Mutating an antibody Fv against a LysR-type helix-turn-helix protein

The target was an HTH LysR-type domain-containing protein from Actinomycetes, possibly just one domain of it. Its site consisted mainly of a helical face and an adjoining loop.

Target sequence: MSLTALRVFRAVAEQGTFTTAAASLGYTQSAVSRQIAAIERVAGAELLERRRDGVRLTAAGRVVMRCAAVVLDEIDATARELSGLPGEAGTVRLG

Starting Fv: VH: EVQLQQSGAELVRPGALVKLSCKASGFTFTSLEIHWVKQRPEQGLEWIGWINPGNGNTIYDPRFRGKASITADTSSNTAYLQLSSLTSEDAAVYYCATDDESGTAPFVYWGQGTTLTVSA VL: DIQMTQSPSSLFASLGGKVTITCKASQDIDKNLAWFQHKPGKGPRLLIHYADELQPGIPSRFSGSGSGRDYSFSISNLEPEDIATYYCLQDLRGATFGGGTKLEIK

Predicted complex (target, then binder):
């Protein structure tokens, strides 16, 4: 299960359609669709239910969404901490 | 039976403007992205950009910003590629392409190509 | 922008042999990579998508593999109809073709 797949999944769930998620991420619709299929394959279940007005989470989708939110938030927090360290990576000094 | 039918060959003068068309049938036009690709023998295949016909959003490769303009007309199921300020570097075959309707495989359907010739 | 570096730019091979072509992305594209066959006078034909998924109707002697930034494409049991130029394509962010590999069979 890749970070890209988790980010795509969260975006689709939040934006409500594959098209709006693709636009928000700068991805193609095909990339979004493939990433959703990949995460559903790993999960062994459908995570999204297609509707006429968009998509919504299944019961399995809500389980995976809780995990995705925690994982992605921790990864983003770590990246922010690293960019704040002195060295080659940034202009911000913390000590 | 998804089909992309492109407009015919164009012969234009340097500095002119041309608008190429790509008419889609066999799928819901607003559900898939339409891509444009330039093909020259020595340069290979170059992606120009895409349009989402449902909302009109476009993305371009930086090399084609200011050169290319992609639009779509949902009433006629037609996408357009407009090229401005033509030079000999714009002489090429131009393709439109789209993904399969499931969205899993990219660039499954291709138009037949439109040859653009730029002559002094 | 995601850059794609495809190698080699050209190949000579024997009938019945095997060739391998590589593509390296400038950043992780998470298997959002496709392989195309392009013959003169025709539009490109999709062979493989998602790095290793063979399109319907494409012979199993075509294969792909890879992840992250590094991807490979192979043709085994080469046949005369395999003479073509082959391209990789990333389509995670916009799309980018590799420079192509011209395959010649002697």

The site took in Thr4, the Gly26–Thr28 loop and the helical stretch from Gln29 to Arg41. Binder residues are marked HC (heavy chain) or LC (light chain) and numbered sequentially along each chain; unmarked residues are the target's. All structures and binding outcomes were computational estimates, and none was measured. Each variant was built on and compared with the current lead, initially the starting Fv.

1. The first variant was HC D99E/LC Y50F. HC Asp99 had hydrogen-bonded to Ser30, and LC Tyr50 had rested against Arg34 and Ala38. The pair was predicted to improve affinity and became the current lead. HC Glu99 only grazed Ser30, LC Phe50 brushed Arg34, Gln35 and Arg41, and HC Asn52 gained a hydrogen bond to Gln29. With both mutated residues touching so lightly, the contacts did not readily explain the gain.

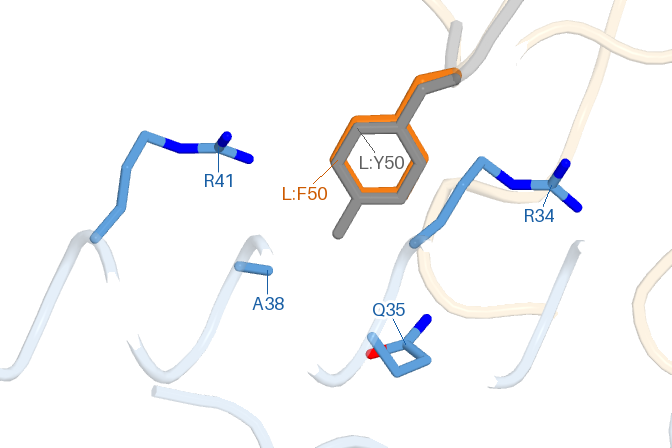
LC Y50F beside Arg34, Gln35, Ala38 and Arg41, with the old side chain gray, the new one orange and target residues blue. Each close-up shows one of several predicted models, with close polar atoms joined by dashes; only those that persist from model to model count as bonds in the text.

2. LC D30Y/N32F put aromatic rings at two polar positions. LC Asp30 had hydrogen-bonded to Ser2 and Gln35 and lain against Thr4, while LC Asn32 had hydrogen-bonded to Arg34. The variant's modelled binding fell far short of the current lead's. No reliable pose emerged, but the rings may have crowded this polar patch, and phenylalanine could not have reproduced asparagine's hydrogen bond.

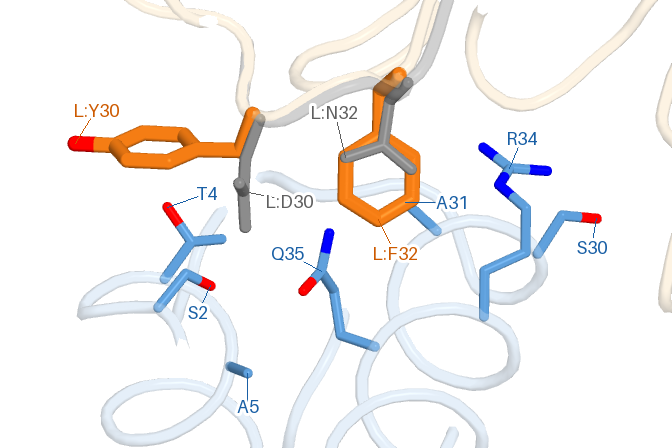
LC D30Y/N32F laid onto the earlier pose, near Ser2, Thr4, Arg34 and Gln35.

3. HC G103K/T104L altered neighbors in CDR-H3. HC Gly103 had made a backbone hydrogen bond to Ser30, and HC Thr104 one to Arg34, which it also lay against. Tighter binding was computed, and both mutations were carried forward. HC Leu104 kept the backbone bond and covered Ser33 as well as Arg34, while HC Lys103 only skimmed Ser30 and Ser33. HC Glu99 now bonded to Ser30, LC Phe50 reached Ala38 and LC Glu53 paired with Arg41, though the HC Asn52 bond disappeared. Leucine's larger nonpolar surface plausibly helped, but its effect was not isolated.

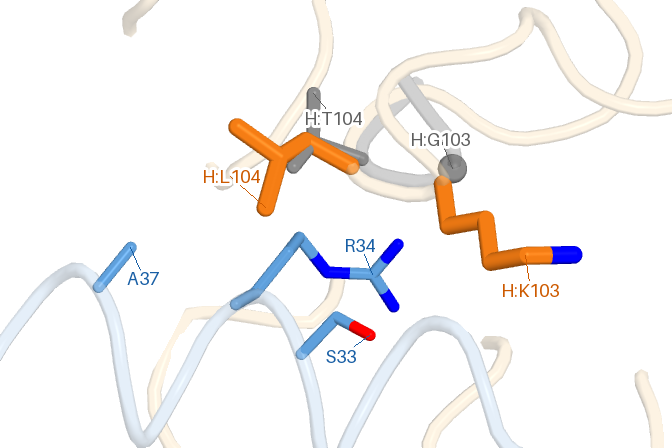
HC G103K/T104L with Ser33, Arg34 and Ala37.

4. In HC L104F/LC L92P, two leucines were replaced. HC Leu104 had covered Ser33 and Arg34, and LC Leu92 had leaned on Tyr27 while sharing a backbone-to-backbone hydrogen bond with Thr28. These mutations strongly disfavored binding in the prediction and were dropped. The complex could not be placed with confidence. Proline may have distorted the backbone facing Thr28, or phenylalanine may have fitted poorly against the helix.

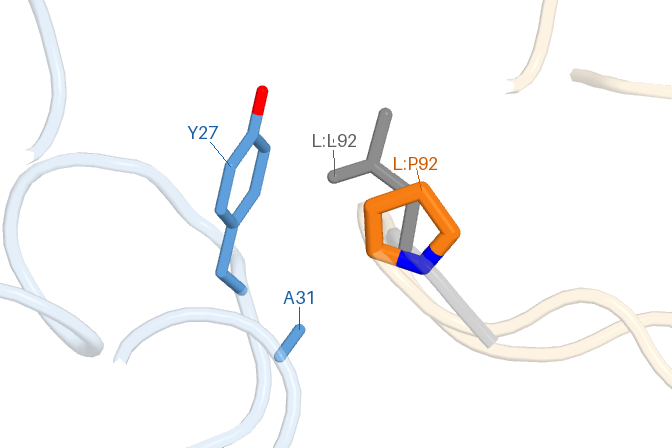
LC L92P with Tyr27 and Ala31.

5. HC E33S/E99L removed two acids: HC Glu33, which had lain against Gln29, and HC Glu99, which had bonded to Ser30. Introducing them gave much looser predicted binding. HC Ser33 hydrogen-bonded to Gln29, HC Leu99 sat against Gln29 and Ser30, and other HC residues reached Thr19 and Ala23. However, LC Asp30 lost its hold on Ser2 and Thr4 and its backbone bond to Gln35. The Fv appeared to have shifted, gaining HC contacts at the expense of the LC.

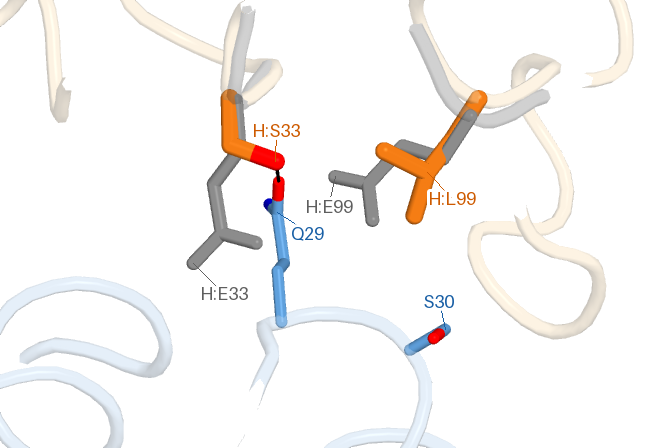
HC E33S/E99L near Gln29 and Ser30, with the old binder laid onto the new pose.

6. HC L104S/LC L92I returned to the leucines lying against Ser33 and Arg34 (HC) and Tyr27 (LC). Computed binding went down sharply. HC Ser104 kept only the backbone bond to Arg34, whereas LC Ile92 preserved leucine's contacts and added Ala31. Lost nonpolar cover on the helix was a likely cause, although isoleucine's branching near the backbone could also have mattered.

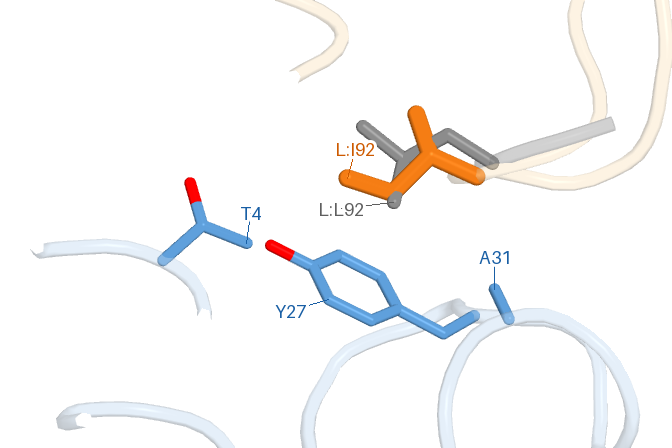
LC L92I with Thr4, Tyr27 and Ala31.

7. Next came LC D30G/R93H. LC Asp30 had hydrogen-bonded to Ser2, Thr4 and Gln35, and LC Arg93 had lain along Tyr27 and bonded to the Leu25 backbone. The pair was predicted to weaken affinity and was set aside. LC Gly30 retained only its backbone bond to Gln35, while LC His93 stayed on Tyr27 and bonded to the Gly26 backbone. Despite some new contacts elsewhere, HC Leu104 lost Ser33 and its bond to Arg34. Removing the side chain at LC 30 may have loosened that edge of the interface.

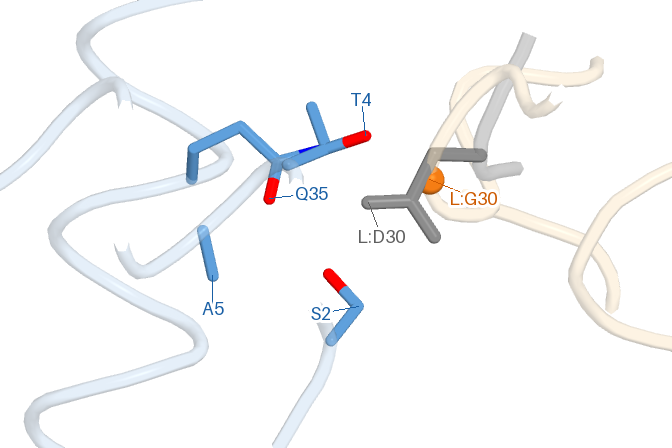
LC D30G with Ser2, Thr4, Ala5 and Gln35.

8. HC P106K/LC E53N changed a proline that had just grazed Arg34 and a glutamate that had formed a salt bridge with Arg41. In modelled binding, the variant badly underperformed the current lead. It yielded no dependable pose. Both mutations made the binder more positive opposite arginines, which probably hurt, and losing proline may also have relaxed CDR-H3.

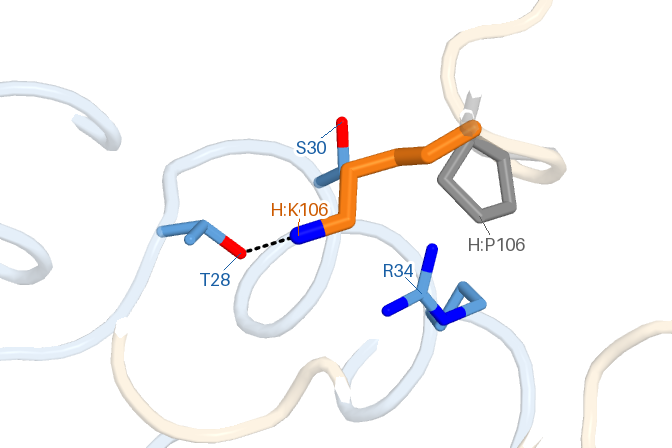
HC P106K with Thr28, Ser30 and Arg34.

9. HC E33D/LC D30Q shortened the acid lying against Gln29 and replaced the one bonded to Ser2, Thr4 and Gln35. The calculation gave tighter binding, making this the current lead. HC Asp33 had no persistent contact. LC Gln30 kept the Gln35 backbone bond, lay against Thr4 and Tyr27, and hydrogen-bonded to Tyr27. HC Lys103 gained a backbone bond to Ser30, while LC Arg93 lost its bond to Leu25. Glutamine's longer polar arm seemed to suit the span between Thr4 and Tyr27, though the HC mutation may have contributed.

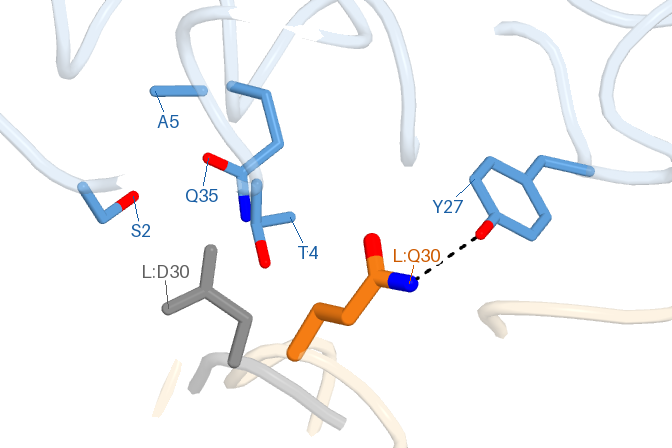
LC D30Q with Ser2, Thr4, Ala5, Tyr27 and Gln35.

10. HC E99R/LC R93H involved the glutamate bonded to Ser30 and the arginine that now touched Tyr27 and bonded to the Gly26 backbone. The pair was expected to disfavor binding heavily. Both new residues reproduced the old contacts, so these offered no explanation. One possibility was that reversing the charge at HC 99 brought repulsion from the arginine-bearing helix.

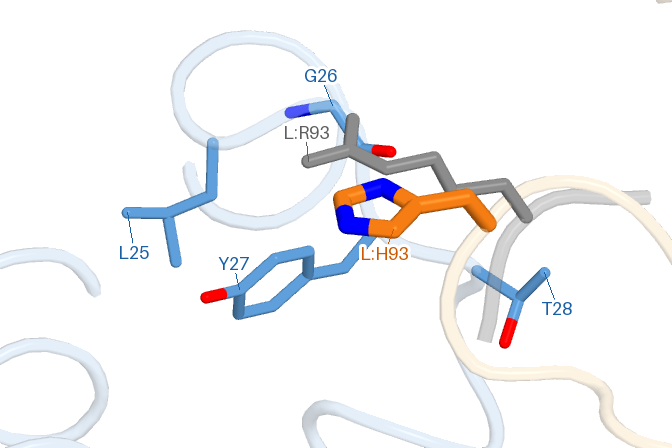
LC R93H with Leu25, Gly26, Tyr27 and Thr28.

11. HC L104R/LC L92V replaced the leucine now spanning Ser33, Arg34 and Ala37, along with the one contacting Tyr27 and Thr28. With these mutations, predicted binding became far looser. HC Arg104 held on to Arg34 and Ala37 but lost Ser33, and LC Val92 kept leucine's contacts. A positive charge against Arg34 was probably unfavorable, though the smaller valine could have shared the blame.

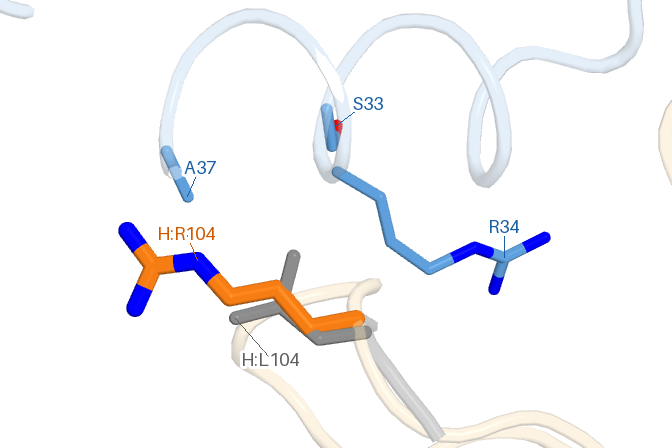
HC L104R with Ser33, Arg34 and Ala37.

12. HC I34M/LC R93K/G94L combined three mutations. HC Ile34 had made no lasting contact, LC Arg93 had engaged Gly26 and Tyr27, and LC Gly94 had brushed Thr28. Computed binding went up, and all three entered the current lead. HC Met34 remained out of contact, LC Lys93 kept Tyr27 without the Gly26 bond, and LC Leu94 still only brushed Thr28. The contacts did not account for the gain, which may have come from subtle changes in loop shape.

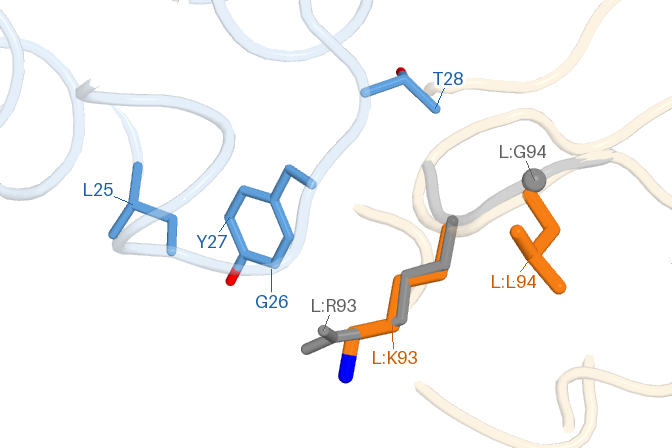
LC R93K/G94L with Leu25, Gly26, Tyr27 and Thr28.

13. HC A105V/LC L92F enlarged an alanine that had lightly touched Arg34 and the leucine set against Tyr27 and Thr28. This was predicted to weaken affinity greatly, and the lead stood. No trustworthy pose was obtained. Extra bulk at either position might have disturbed the neighboring backbone hydrogen bonds.

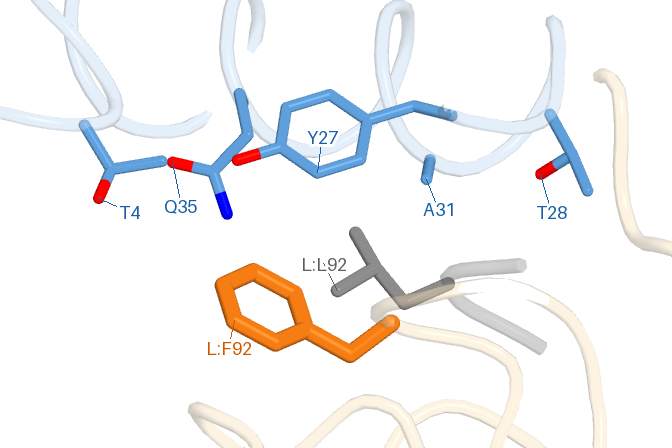
LC L92F with Thr4, Tyr27, Thr28, Ala31 and Gln35.

14. HC E99D/K103S/LC L92V shortened three residues. HC Glu99 and the HC Lys103 backbone had both bonded to Ser30, and LC Leu92 had met Tyr27 and Thr28. Modelled binding trailed the current lead by a wide margin, and the pose was uncertain. Aspartate at HC 99 had reached Ser30 in the starting Fv, so lost reach was an incomplete explanation. LC Val92 had also appeared in variant 11, but never alone.

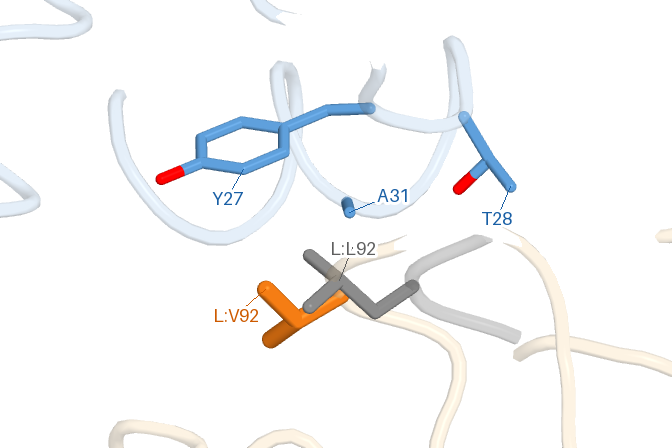
LC L92V with Tyr27, Thr28 and Ala31.

15. LC N32Q/F50L/K93Y touched all three LC loops. LC Asn32 had contacted Ala31 and bonded to Arg34, LC Phe50 had covered Arg34 and Ala38, and LC Lys93 had lain along Tyr27. Much weaker binding was computed, so the mutations were discarded. Without a credible pose, the cause remained open. A longer amide and the loss of a flat ring could both have spoiled the fit around Arg34.

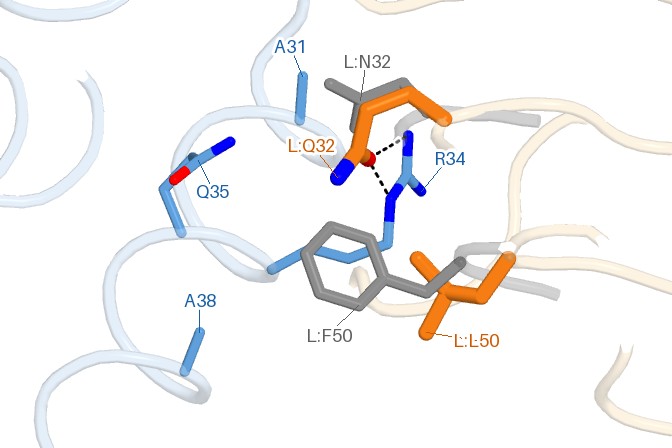
LC N32Q/F50L with Ala31, Arg34, Gln35 and Ala38.

16. HC L104D/LC D91E altered two partners of Arg34. HC Leu104 had covered it along with Ser33 and Ala37, and LC Asp91 had formed a salt bridge with it and a backbone bond to Thr28. The prediction was that these mutations strongly disfavored binding, and no convincing pose was found. Added negative charge was apparently not enough: aspartate sacrificed nonpolar surface, and the longer glutamate may have misaligned the salt bridge.

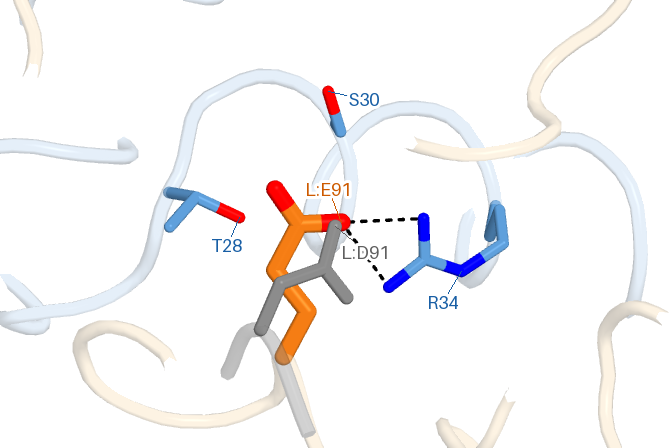
HC-paired mutation LC D91E with Thr28, Ser30 and Arg34.

The best design overall was variant 12, carrying HC E33D/I34M/D99E/G103K/T104L and LC D30Q/Y50F/R93K/G94L. Its predicted binding was far better than the starting Fv's, and its interface was modelled with confidence.

Final Fv: VH: EVQLQQSGAELVRPGALVKLSCKASGFTFTSLDMHWVKQRPEQGLEWIGWINPGNGNTIYDPRFRGKASITADTSSNTAYLQLSSLTSEDAAVYYCATEDESKLAPFVYWGQGTTLTVSA VL: DIQMTQSPSSLFASLGGKVTITCKASQDIQKNLAWFQHKPGKGPRLLIHFADELQPGIPSRFSGSGSGRDYSFSISNLEPEDIATYYCLQDLKLATFGGGTKLEIK

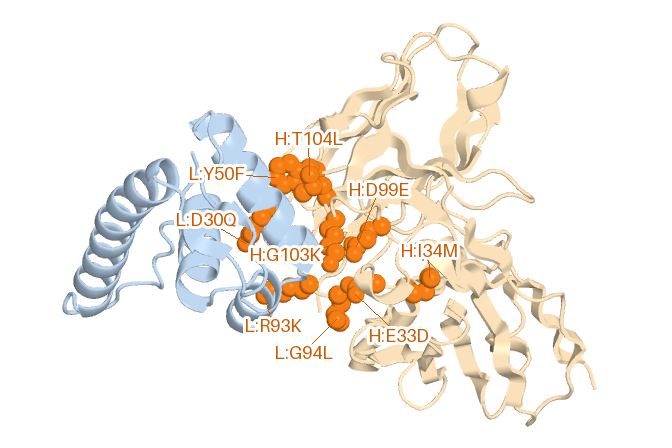
The whole final complex, with the target pale blue, the binder pale orange and side chains that differ from the start as orange spheres.

The predictions favored a binder that surrounded Arg34 with complementary chemistry: a short acid at LC 91, a small amide at LC 32, an aromatic ring at LC 50 and leucine at HC 104, which also covered Ser33 and Ala37. Glutamates at LC 53 and HC 99 served Arg41 and Ser30. Around Tyr27, the favored set was glutamine at LC 30, leucine at LC 92 and lysine at LC 93, with the LC 91 and 92 backbone bonded to Thr28.

The predictions argued against replacing either leucine at HC 104 or LC 92, removing the acids at HC 99 or LC 53, placing positive charge directly against Arg34, and putting aromatic rings at LC 30 and 32. Because mutations always came in groups, these preferences remained inferences about individual positions.